User: The target is a bacterial acyl-CoA binding protein: MSDSIENNQMELGQIQQDFEQACAKARQLPDVDPSDLLDLYALYKQAVVGDASGPRPGILDLRKQAKFDAWAAIKGMPVTEAMQSYTRRINELIEELYE

The starting binder is a nanobody: QVQLQESGGGLVQAGGSLRLSCAASGNISEDHPFGWYRQAPGKERELVASINIGGGTSYADSVKGRFTISRDNAKNTVYLQMNSLKPEDTAVYYCAARDFGFDYFDLLSRSPYTYWGQGTQVTVSS

Here is the predicted structure of the unmutated complex.
Amino acid sequence: MSDSIENNQMELGQIQQDFEQACAKARQLPDVDPSDLLDLYALYKQAVVGDASGPRPGILDLRKQAKFDAWAAIKGMPVTEAMQSYTRRINELIEELYE
Amino acid sequence: QVQLQESGGGLVQAGGSLRLSCAASGNISEDHPFGWYRQAPGKERELVASINIGGGTSYADSVKGRFTISRDNAKNTVYLQMNSLKPEDTAVYYCAARDFGFDYFDLLSRSPYTYWGQGTQVTVSS
């Protein structure tokens, strides 16, 4: 375990279970920096939906544009990598609340 | 109420092939990630293949290269093509539609859920 890249050695079922638990934990996080929110949004969308598609939102809705851009930036990321990255980031944010 | 019904199981010789189908009520195949799970006697249920809404797939190492998950949204059906079957693939196979319940950025929190099929037996003889 310590000698291997986690996403290459973990079973699919464990990766998905950890992702589900991370989604549940995310509900309990306090205000998260906007950049972290965009990263988490993008990773969630990549895992659950897949590659970003469709037209980029117009400048009349800058929030939707930022969300689409963050998601589109990780186009091609495999599902399991997206799940693991999301989980890792949620766990890091939770650890930062140790106090 | 969403219902999932598996079919296509049966007895097959090692090295053979089977194709499982998971017929879903409602148009949920296009709105959900799906997974195929299996459970052998005395073992925990394990996820063997998954497909996200956009068609991205992932596989457990034990089935990689032999199993293929796919979806036909027009038929509201998810498939598992199983080739090069081995006796250790013997199990009850379940399809499942998943909702992980959360998009934190949009604050769209809802309870996660899984819809399960009733299962179909696959038996691989040596």

Where is the site?

Advisor: It is a mostly helical surface, with hydrophobic patches around target Leu12, Tyr41 and Val48 and charged residues nearby. Every structure and outcome here is computed, with no laboratory measurement behind it. Numbering is sequential along each chain, not an antibody scheme.

User: What does the candidate Asp31Glu/Ser58Ala/Phe102Val do?

Advisor: Asp31 in CDR1 has no steady partner, Ser58 in CDR2 rests on target Leu12, and Phe102 in CDR3 lies against target Ala26 and Arg27. The combination outperforms the start in silico and becomes the running best. Glu31 remains free, Ala58 keeps the Leu12 contact, and Val102 gives up the ring's packing while its backbone hydrogen bond moves from target Tyr44 to Lys45. Binder Tyr104 trades target Leu37 for Leu40 and Tyr41. CDR3 may settle better, but no single edit can be credited.

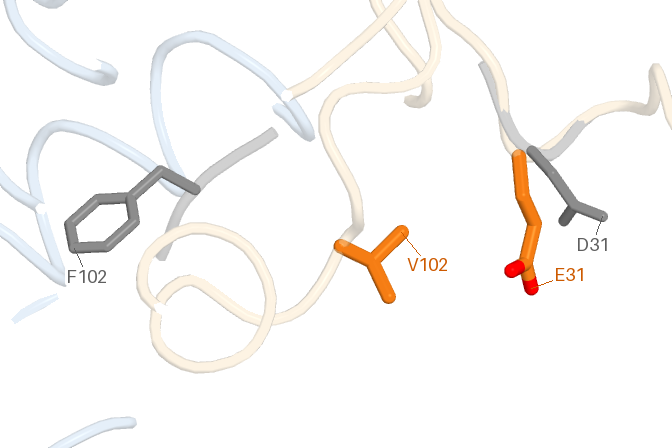
Phe102Val and Asp31Glu, with the old binder laid onto the new pose, old side chains gray and new ones orange; target residues, otherwise blue, are too distant to appear. These views use one predicted model apiece and draw its polar contacts as dashes; some don't hold up in repeat predictions, and the text doesn't count them.

User: And Pro33Met?

Advisor: Pro33 in CDR1 only grazes target Val48. The edit is predicted to be advantageous and is kept. Methionine packs against target Val48 and Met83, so its long, flexible side chain probably fills hydrophobic space that proline cannot reach.

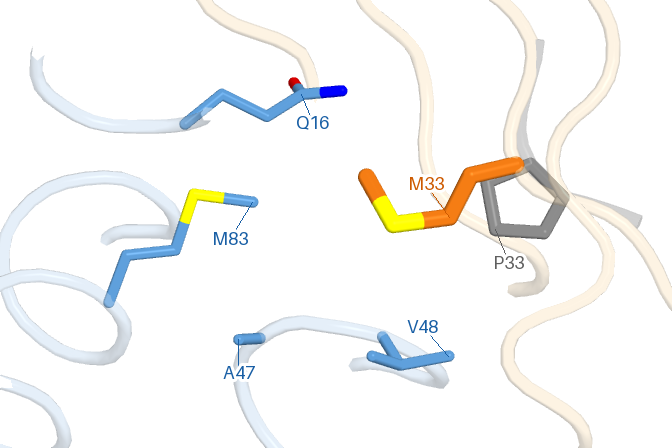
Pro33Met with target Gln16, Ala47, Val48 and Met83.

User: What about Phe100Thr?

Advisor: Phe100 in CDR3 nestles among target Phe19, Glu20, Tyr44 and Val48. This candidate scores far below the running best and is dropped. Threonine keeps a backbone hydrogen bond to Tyr44 but packs only against Val48. It is probably too small to span the helices as the ring does.

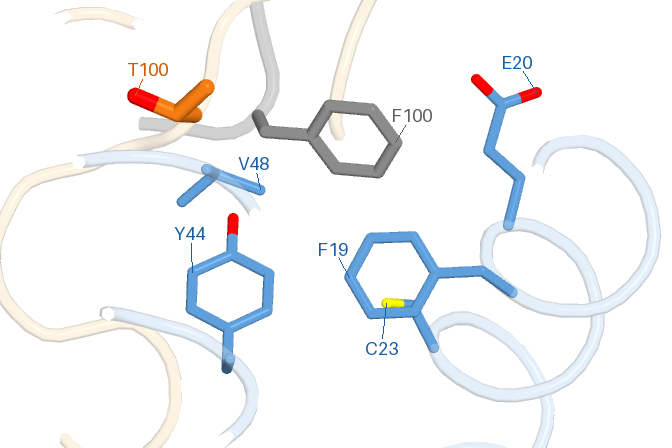
Phe100Thr with target Phe19, Glu20, Tyr44 and Val48.

User: How does Ala58Lys fare?

Advisor: Ala58 sits against target Leu12. Lysine is predicted to be severely damaging, so alanine stays. The variant has no reliable pose to read contacts from, but a long, charged side chain plausibly fits badly on this hydrophobic patch.

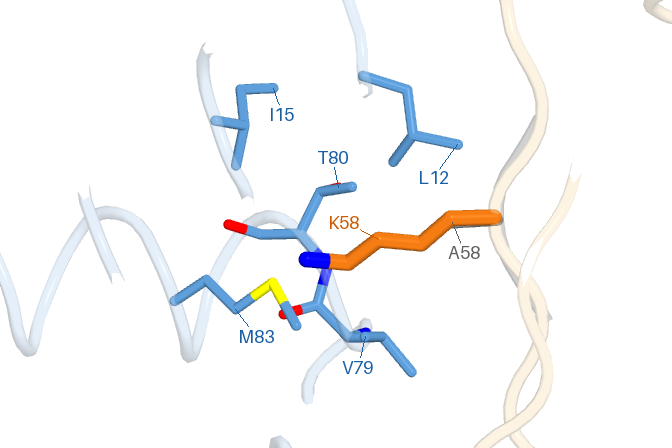
Ala58Lys laid onto the earlier pose, near target Leu12, Val79 and Met83.

User: And Ser111Glu?

Advisor: Ser111 in CDR3 brushes target Arg27. The edit is predicted to be tolerated, without benefit, and is not kept. Glutamate leans on Arg27 but forms no salt bridge, which may be why the opposite charge adds nothing.

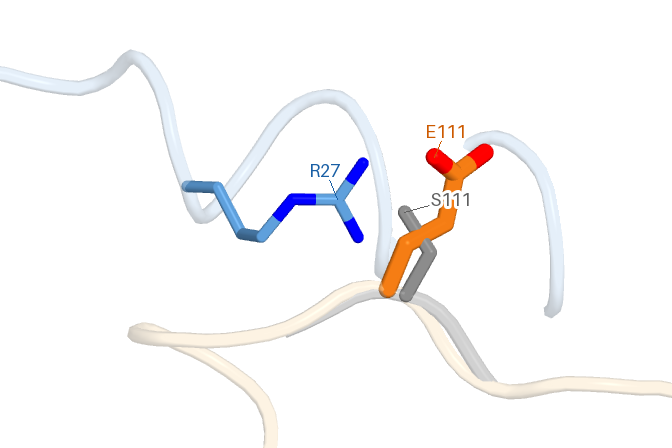
Ser111Glu beside target Arg27.

User: What happens with Asn52Trp/Phe105Tyr/Leu107Glu?

Advisor: Asn52 in CDR2 hydrogen-bonds to the backbone of target Ala47 and touches Val48. In CDR3, Phe105 meets target Tyr41 and Lys67, and Leu107 meets target Cys23 and Tyr44. The set is computed to be highly unfavorable and is discarded. No dependable pose emerges. Bulk at 52, an added hydroxyl at 105 or charge at a hydrophobic contact could each contribute.

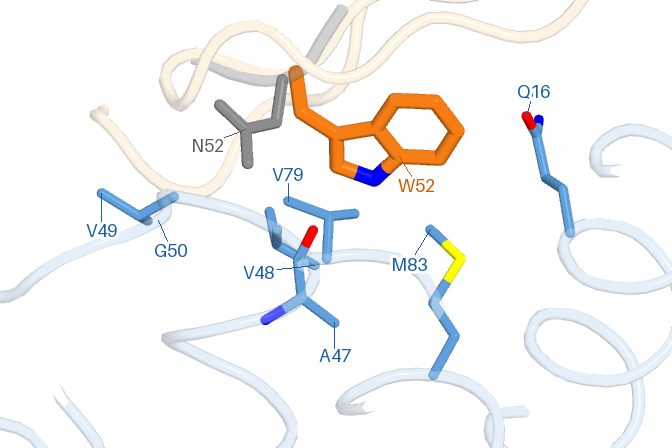
Asn52Trp with target Ala47, Val48, Val49 and their neighbors.

User: What about Ile53Ala?

Advisor: Ile53 in CDR2 covers target Val48 and Val49, with a backbone hydrogen bond to Val48. The edit is predicted to be helpful and carries forward. Alanine retains only the Val49 contact, but binder Glu30 and Glu31 now form salt bridges with target Lys45. Removing bulk may let CDR1 approach that positive charge.

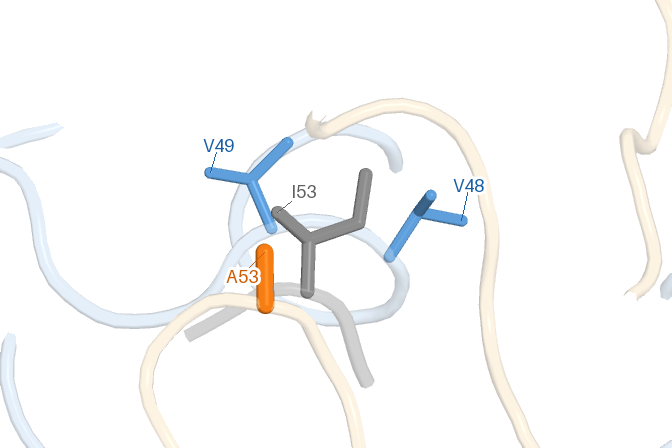
Ile53Ala beside target Val48 and Val49.

User: And Asp106Thr?

Advisor: Asp106 in CDR3 forms salt bridges with target Arg63 and Lys67. The candidate scores about level with the running best, which stays. Threonine has no steady partner, so those bridges seem to add little, perhaps because water competes for the charges.

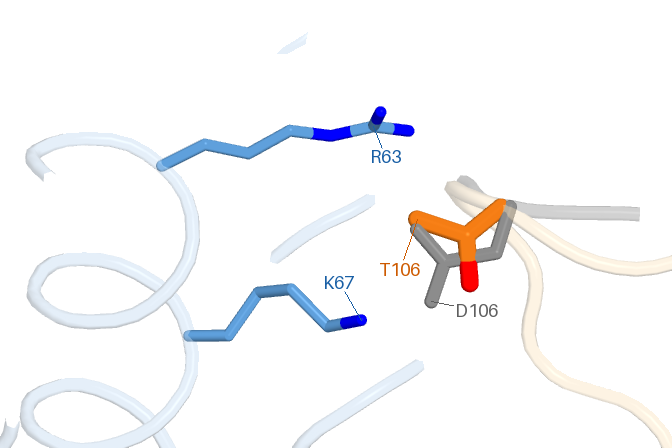
Asp106Thr with target Arg63 and Lys67.

User: How does Asn52Leu do?

Advisor: Asn52 bonds to the backbone of target Ala47 and touches Val48 and Val49. Leucine underperforms in silico and is dropped. It packs more widely, reaching target Val79, but its side chain cannot hydrogen-bond. That polar link apparently matters more than extra hydrophobic contact.

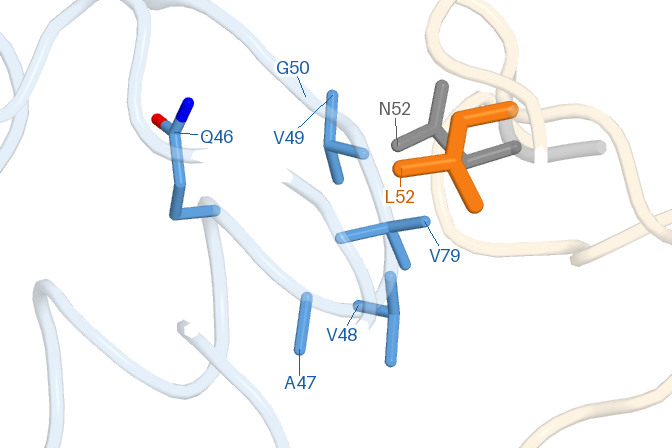
Asn52Leu with target Ala47, Val48, Val49 and Val79.

User: What about Arg98Tyr/Ser111Arg?

Advisor: Arg98 in CDR3 forms a salt bridge with target Glu20, and Ser111 skims target Arg27. The pair is predicted to be harmless but no improvement, and is left out. Tyr98 hydrogen-bonds to and rests on target Gln16, possibly offsetting the lost bridge, while Arg111 stays peripheral.

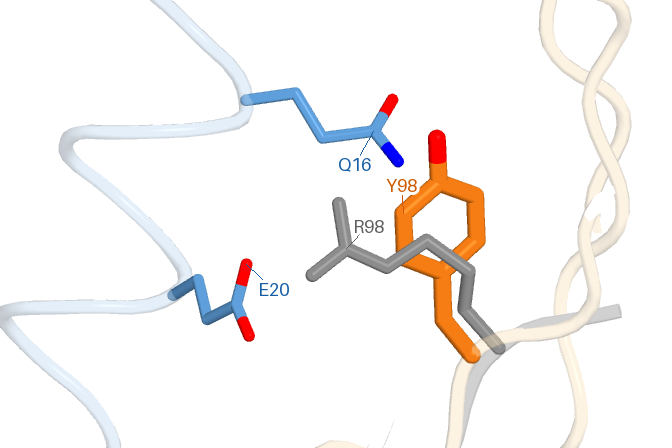
Arg98Tyr with target Gln16 and Glu20.

User: And Gly54Trp?

Advisor: Gly54 in CDR2 makes a backbone-to-backbone hydrogen bond with target Val49. The candidate scores below the running best, so glycine remains. Tryptophan preserves the bond and adds contact with target Val49 and Gly50, so the contacts do not explain the decline. The turn may need glycine's flexibility.

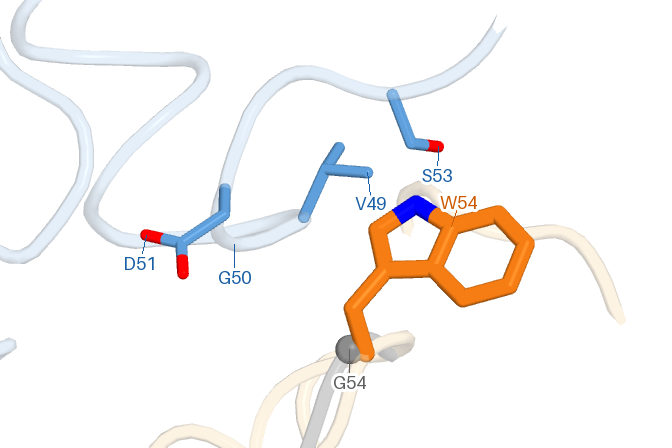
Gly54Trp near target Val49, Gly50, Asp51 and Ser53.

User: What does Ala58Leu/Tyr104His/Phe105Ile do?

Advisor: Ala58 touches target Leu12 and Val79. Tyr104 sits among target Ala26, Leu40 and Tyr41 and hydrogen-bonds to Tyr86, while Phe105 contacts target Leu37, Leu38, Tyr41, Arg63 and Lys67. These edits are predicted to be very harmful and are rejected. Leu58 meets target Leu12 and Thr80, His104 hardly reaches Ala26, and Ile105 holds only Leu37. Lost aromatic packing is a likely cause, though bulk at 58 may share the blame.

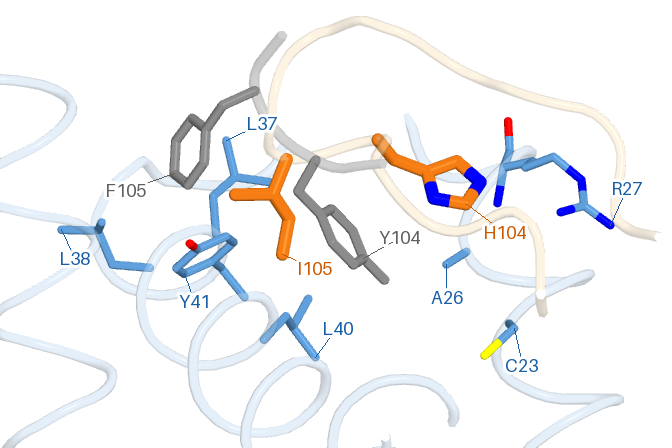
Tyr104His and Phe105Ile with target Ala26, Leu37, Leu38, Leu40 and Tyr41.

User: How about Arg98Glu?

Advisor: Arg98 pairs with target Glu20. Reversing its charge is computed to be neutral, and arginine stays. Glutamate hydrogen-bonds to target Gln16 despite the like charge of Glu20 nearby, suggesting that the salt bridge is dispensable.

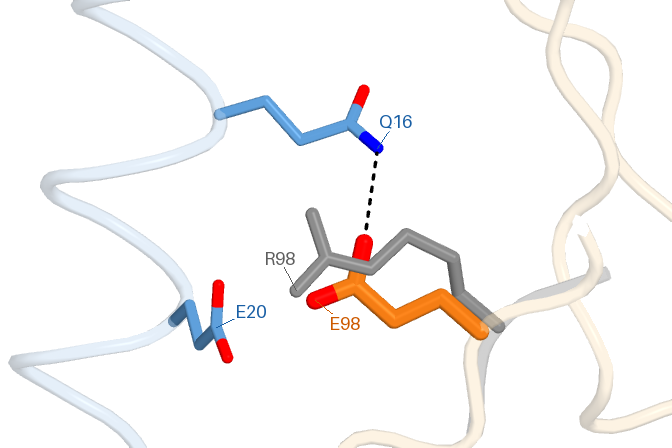
Arg98Glu with target Gln16 and Glu20.

User: And Ser50Asp/Ser109Tyr?

Advisor: Ser50 in CDR2 hydrogen-bonds to target Gln16, and Ser109 in CDR3 touches target Arg27. This candidate scores about the same as the running best and is not adopted. Asp50 loses the bond, but binder Tyr37 in the framework gains one to Gln16, perhaps compensating. Tyr109 simply keeps the Arg27 contact.

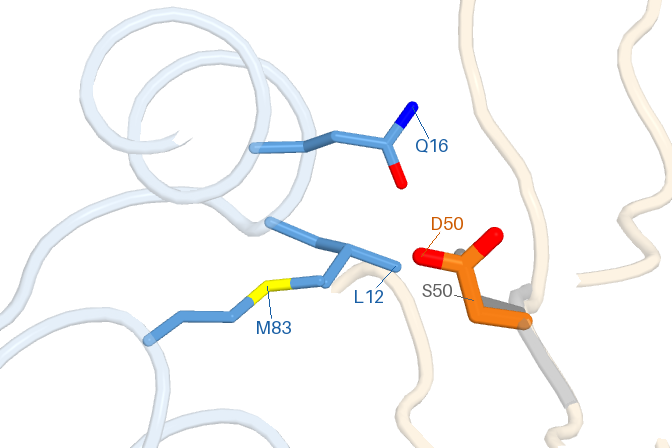
Ser50Asp with target Leu12, Gln16 and Met83.

User: What happens with Glu31Asp/Gly56Leu/Gly101Leu?

Advisor: Glu31 bridges to target Lys45. Gly56 in CDR2 lightly touches target Val79, as Gly101 in CDR3 does target Arg27 and Tyr44. The candidate underperforms badly in silico and is discarded. Its placement is too uncertain to describe. The leucines might crowd the loops, or the shorter aspartate might miss Lys45, but these effects cannot be separated.

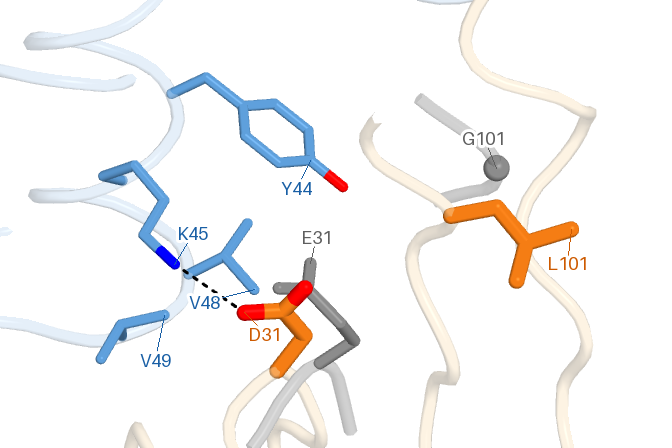
Glu31Asp and Gly101Leu with target Tyr44, Lys45, Val48 and Val49.

User: What about Gly56Ala?

Advisor: Gly56 just reaches target Val79. The edit is computed to be unfavorable and is dropped. Alanine makes the same faint contact, while binder Ala58 loses Val79 and binder Ser109 loses target Arg27. No clear local cause appears, though a side chain here may disturb the CDR2 turn.

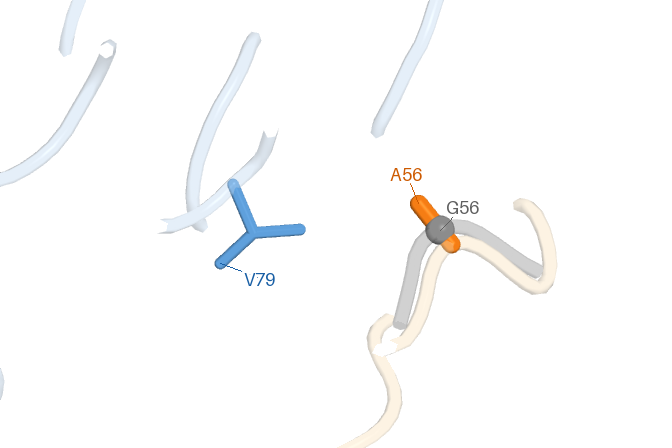
Gly56Ala beside target Val79.

User: How does Ser50Tyr/Ala58Ile fare?

Advisor: Ser50 bonds to target Gln16, and Ala58 rests on target Leu12 and Val79. The pair is predicted to be strongly damaging and is not kept. Tyr50 touches Gln16 without the bond, and Ile58 extends to target Thr80 and Met83, but the binder's framework Leu47 loses target Gly13 and Gln16. Either larger side chain may prop the framework away.

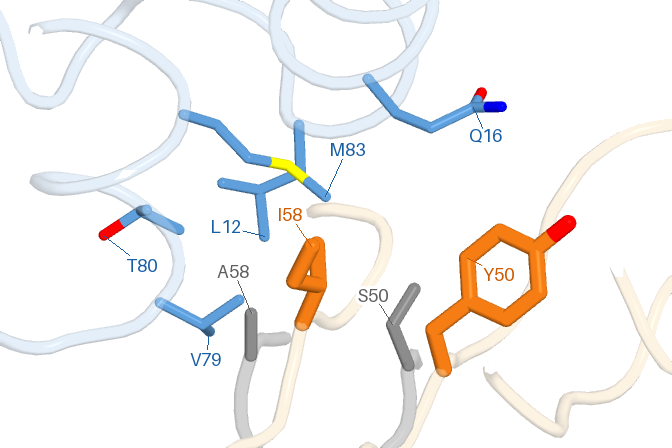
Ala58Ile and Ser50Tyr with target Leu12, Gln16, Val79, Thr80 and Met83.

User: And His32Thr/Thr57Ala?

Advisor: His32 in CDR1 has no stable contact, and Thr57 in CDR2 grazes target Val79. The candidate scores above the running best and replaces it. Neither new residue adds a contact. However, binder Glu31 and Met33 gain target Val48, and the backbone of binder Gly101 bonds to target Tyr44, while binder Glu30 loses its salt bridge. The benefit is probably indirect, through loop shape, and cannot be assigned to either edit.

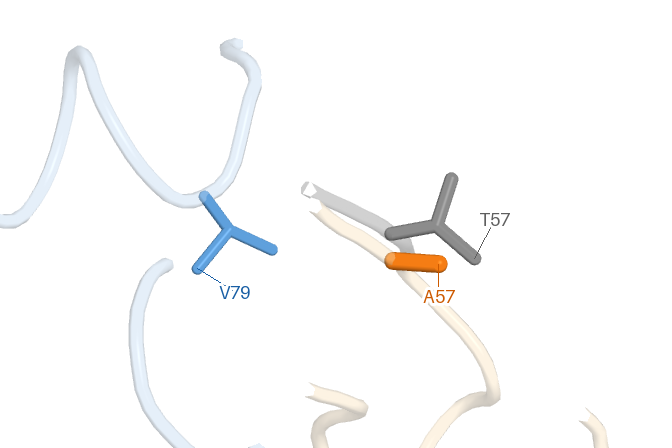
Thr57Ala beside target Val79.

User: Which design is best overall?

Advisor: The one carrying Asp31Glu/His32Thr/Pro33Met/Ile53Ala/Thr57Ala/Ser58Ala/Phe102Val scores far above the start and has a confidently predicted interface: QVQLQESGGGLVQAGGSLRLSCAASGNISEETMFGWYRQAPGKERELVASINAGGGAAYADSVKGRFTISRDNAKNTVYLQMNSLKPEDTAVYYCAARDFGVDYFDLLSRSPYTYWGQGTQVTVSS

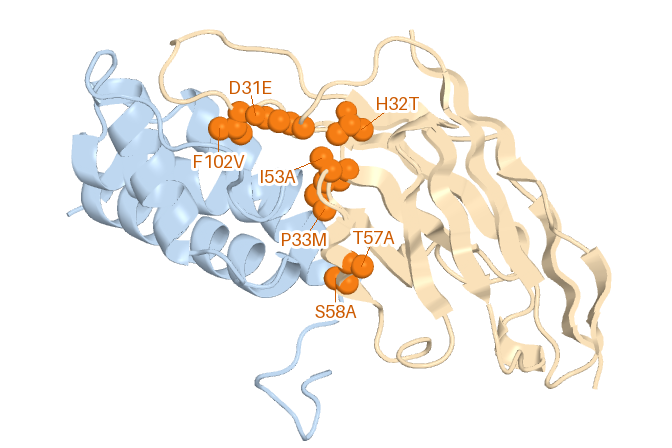
The final complex, with the target pale blue, the binder pale orange and side chains that differ from the start as orange spheres.

User: What does this target want from a binder?

Advisor: The predictions favor large aromatics in CDR3: Phe100 against target Phe19 and Tyr44, and probably Tyr104 and Phe105 around target Tyr41, though those two change only together. In CDR1 they favor hydrophobic Met33 against target Val48 and Met83, with Glu31 modelled pairing with target Lys45.

They also favor a compact CDR2, with Asn52 bonding to the target backbone, alanine at 53 and 58, and glycine at 54 and 56, while framework Leu47 covers target Leu12. Binder positions 98, 106, 109 and 111 tolerate the edits tried, so their charge pairing seems secondary. The predictions argue against shrinking the aromatics, making position 52 hydrophobic, replacing the glycines at 54 and 56, or putting a large side chain at 58, even when that adds contacts.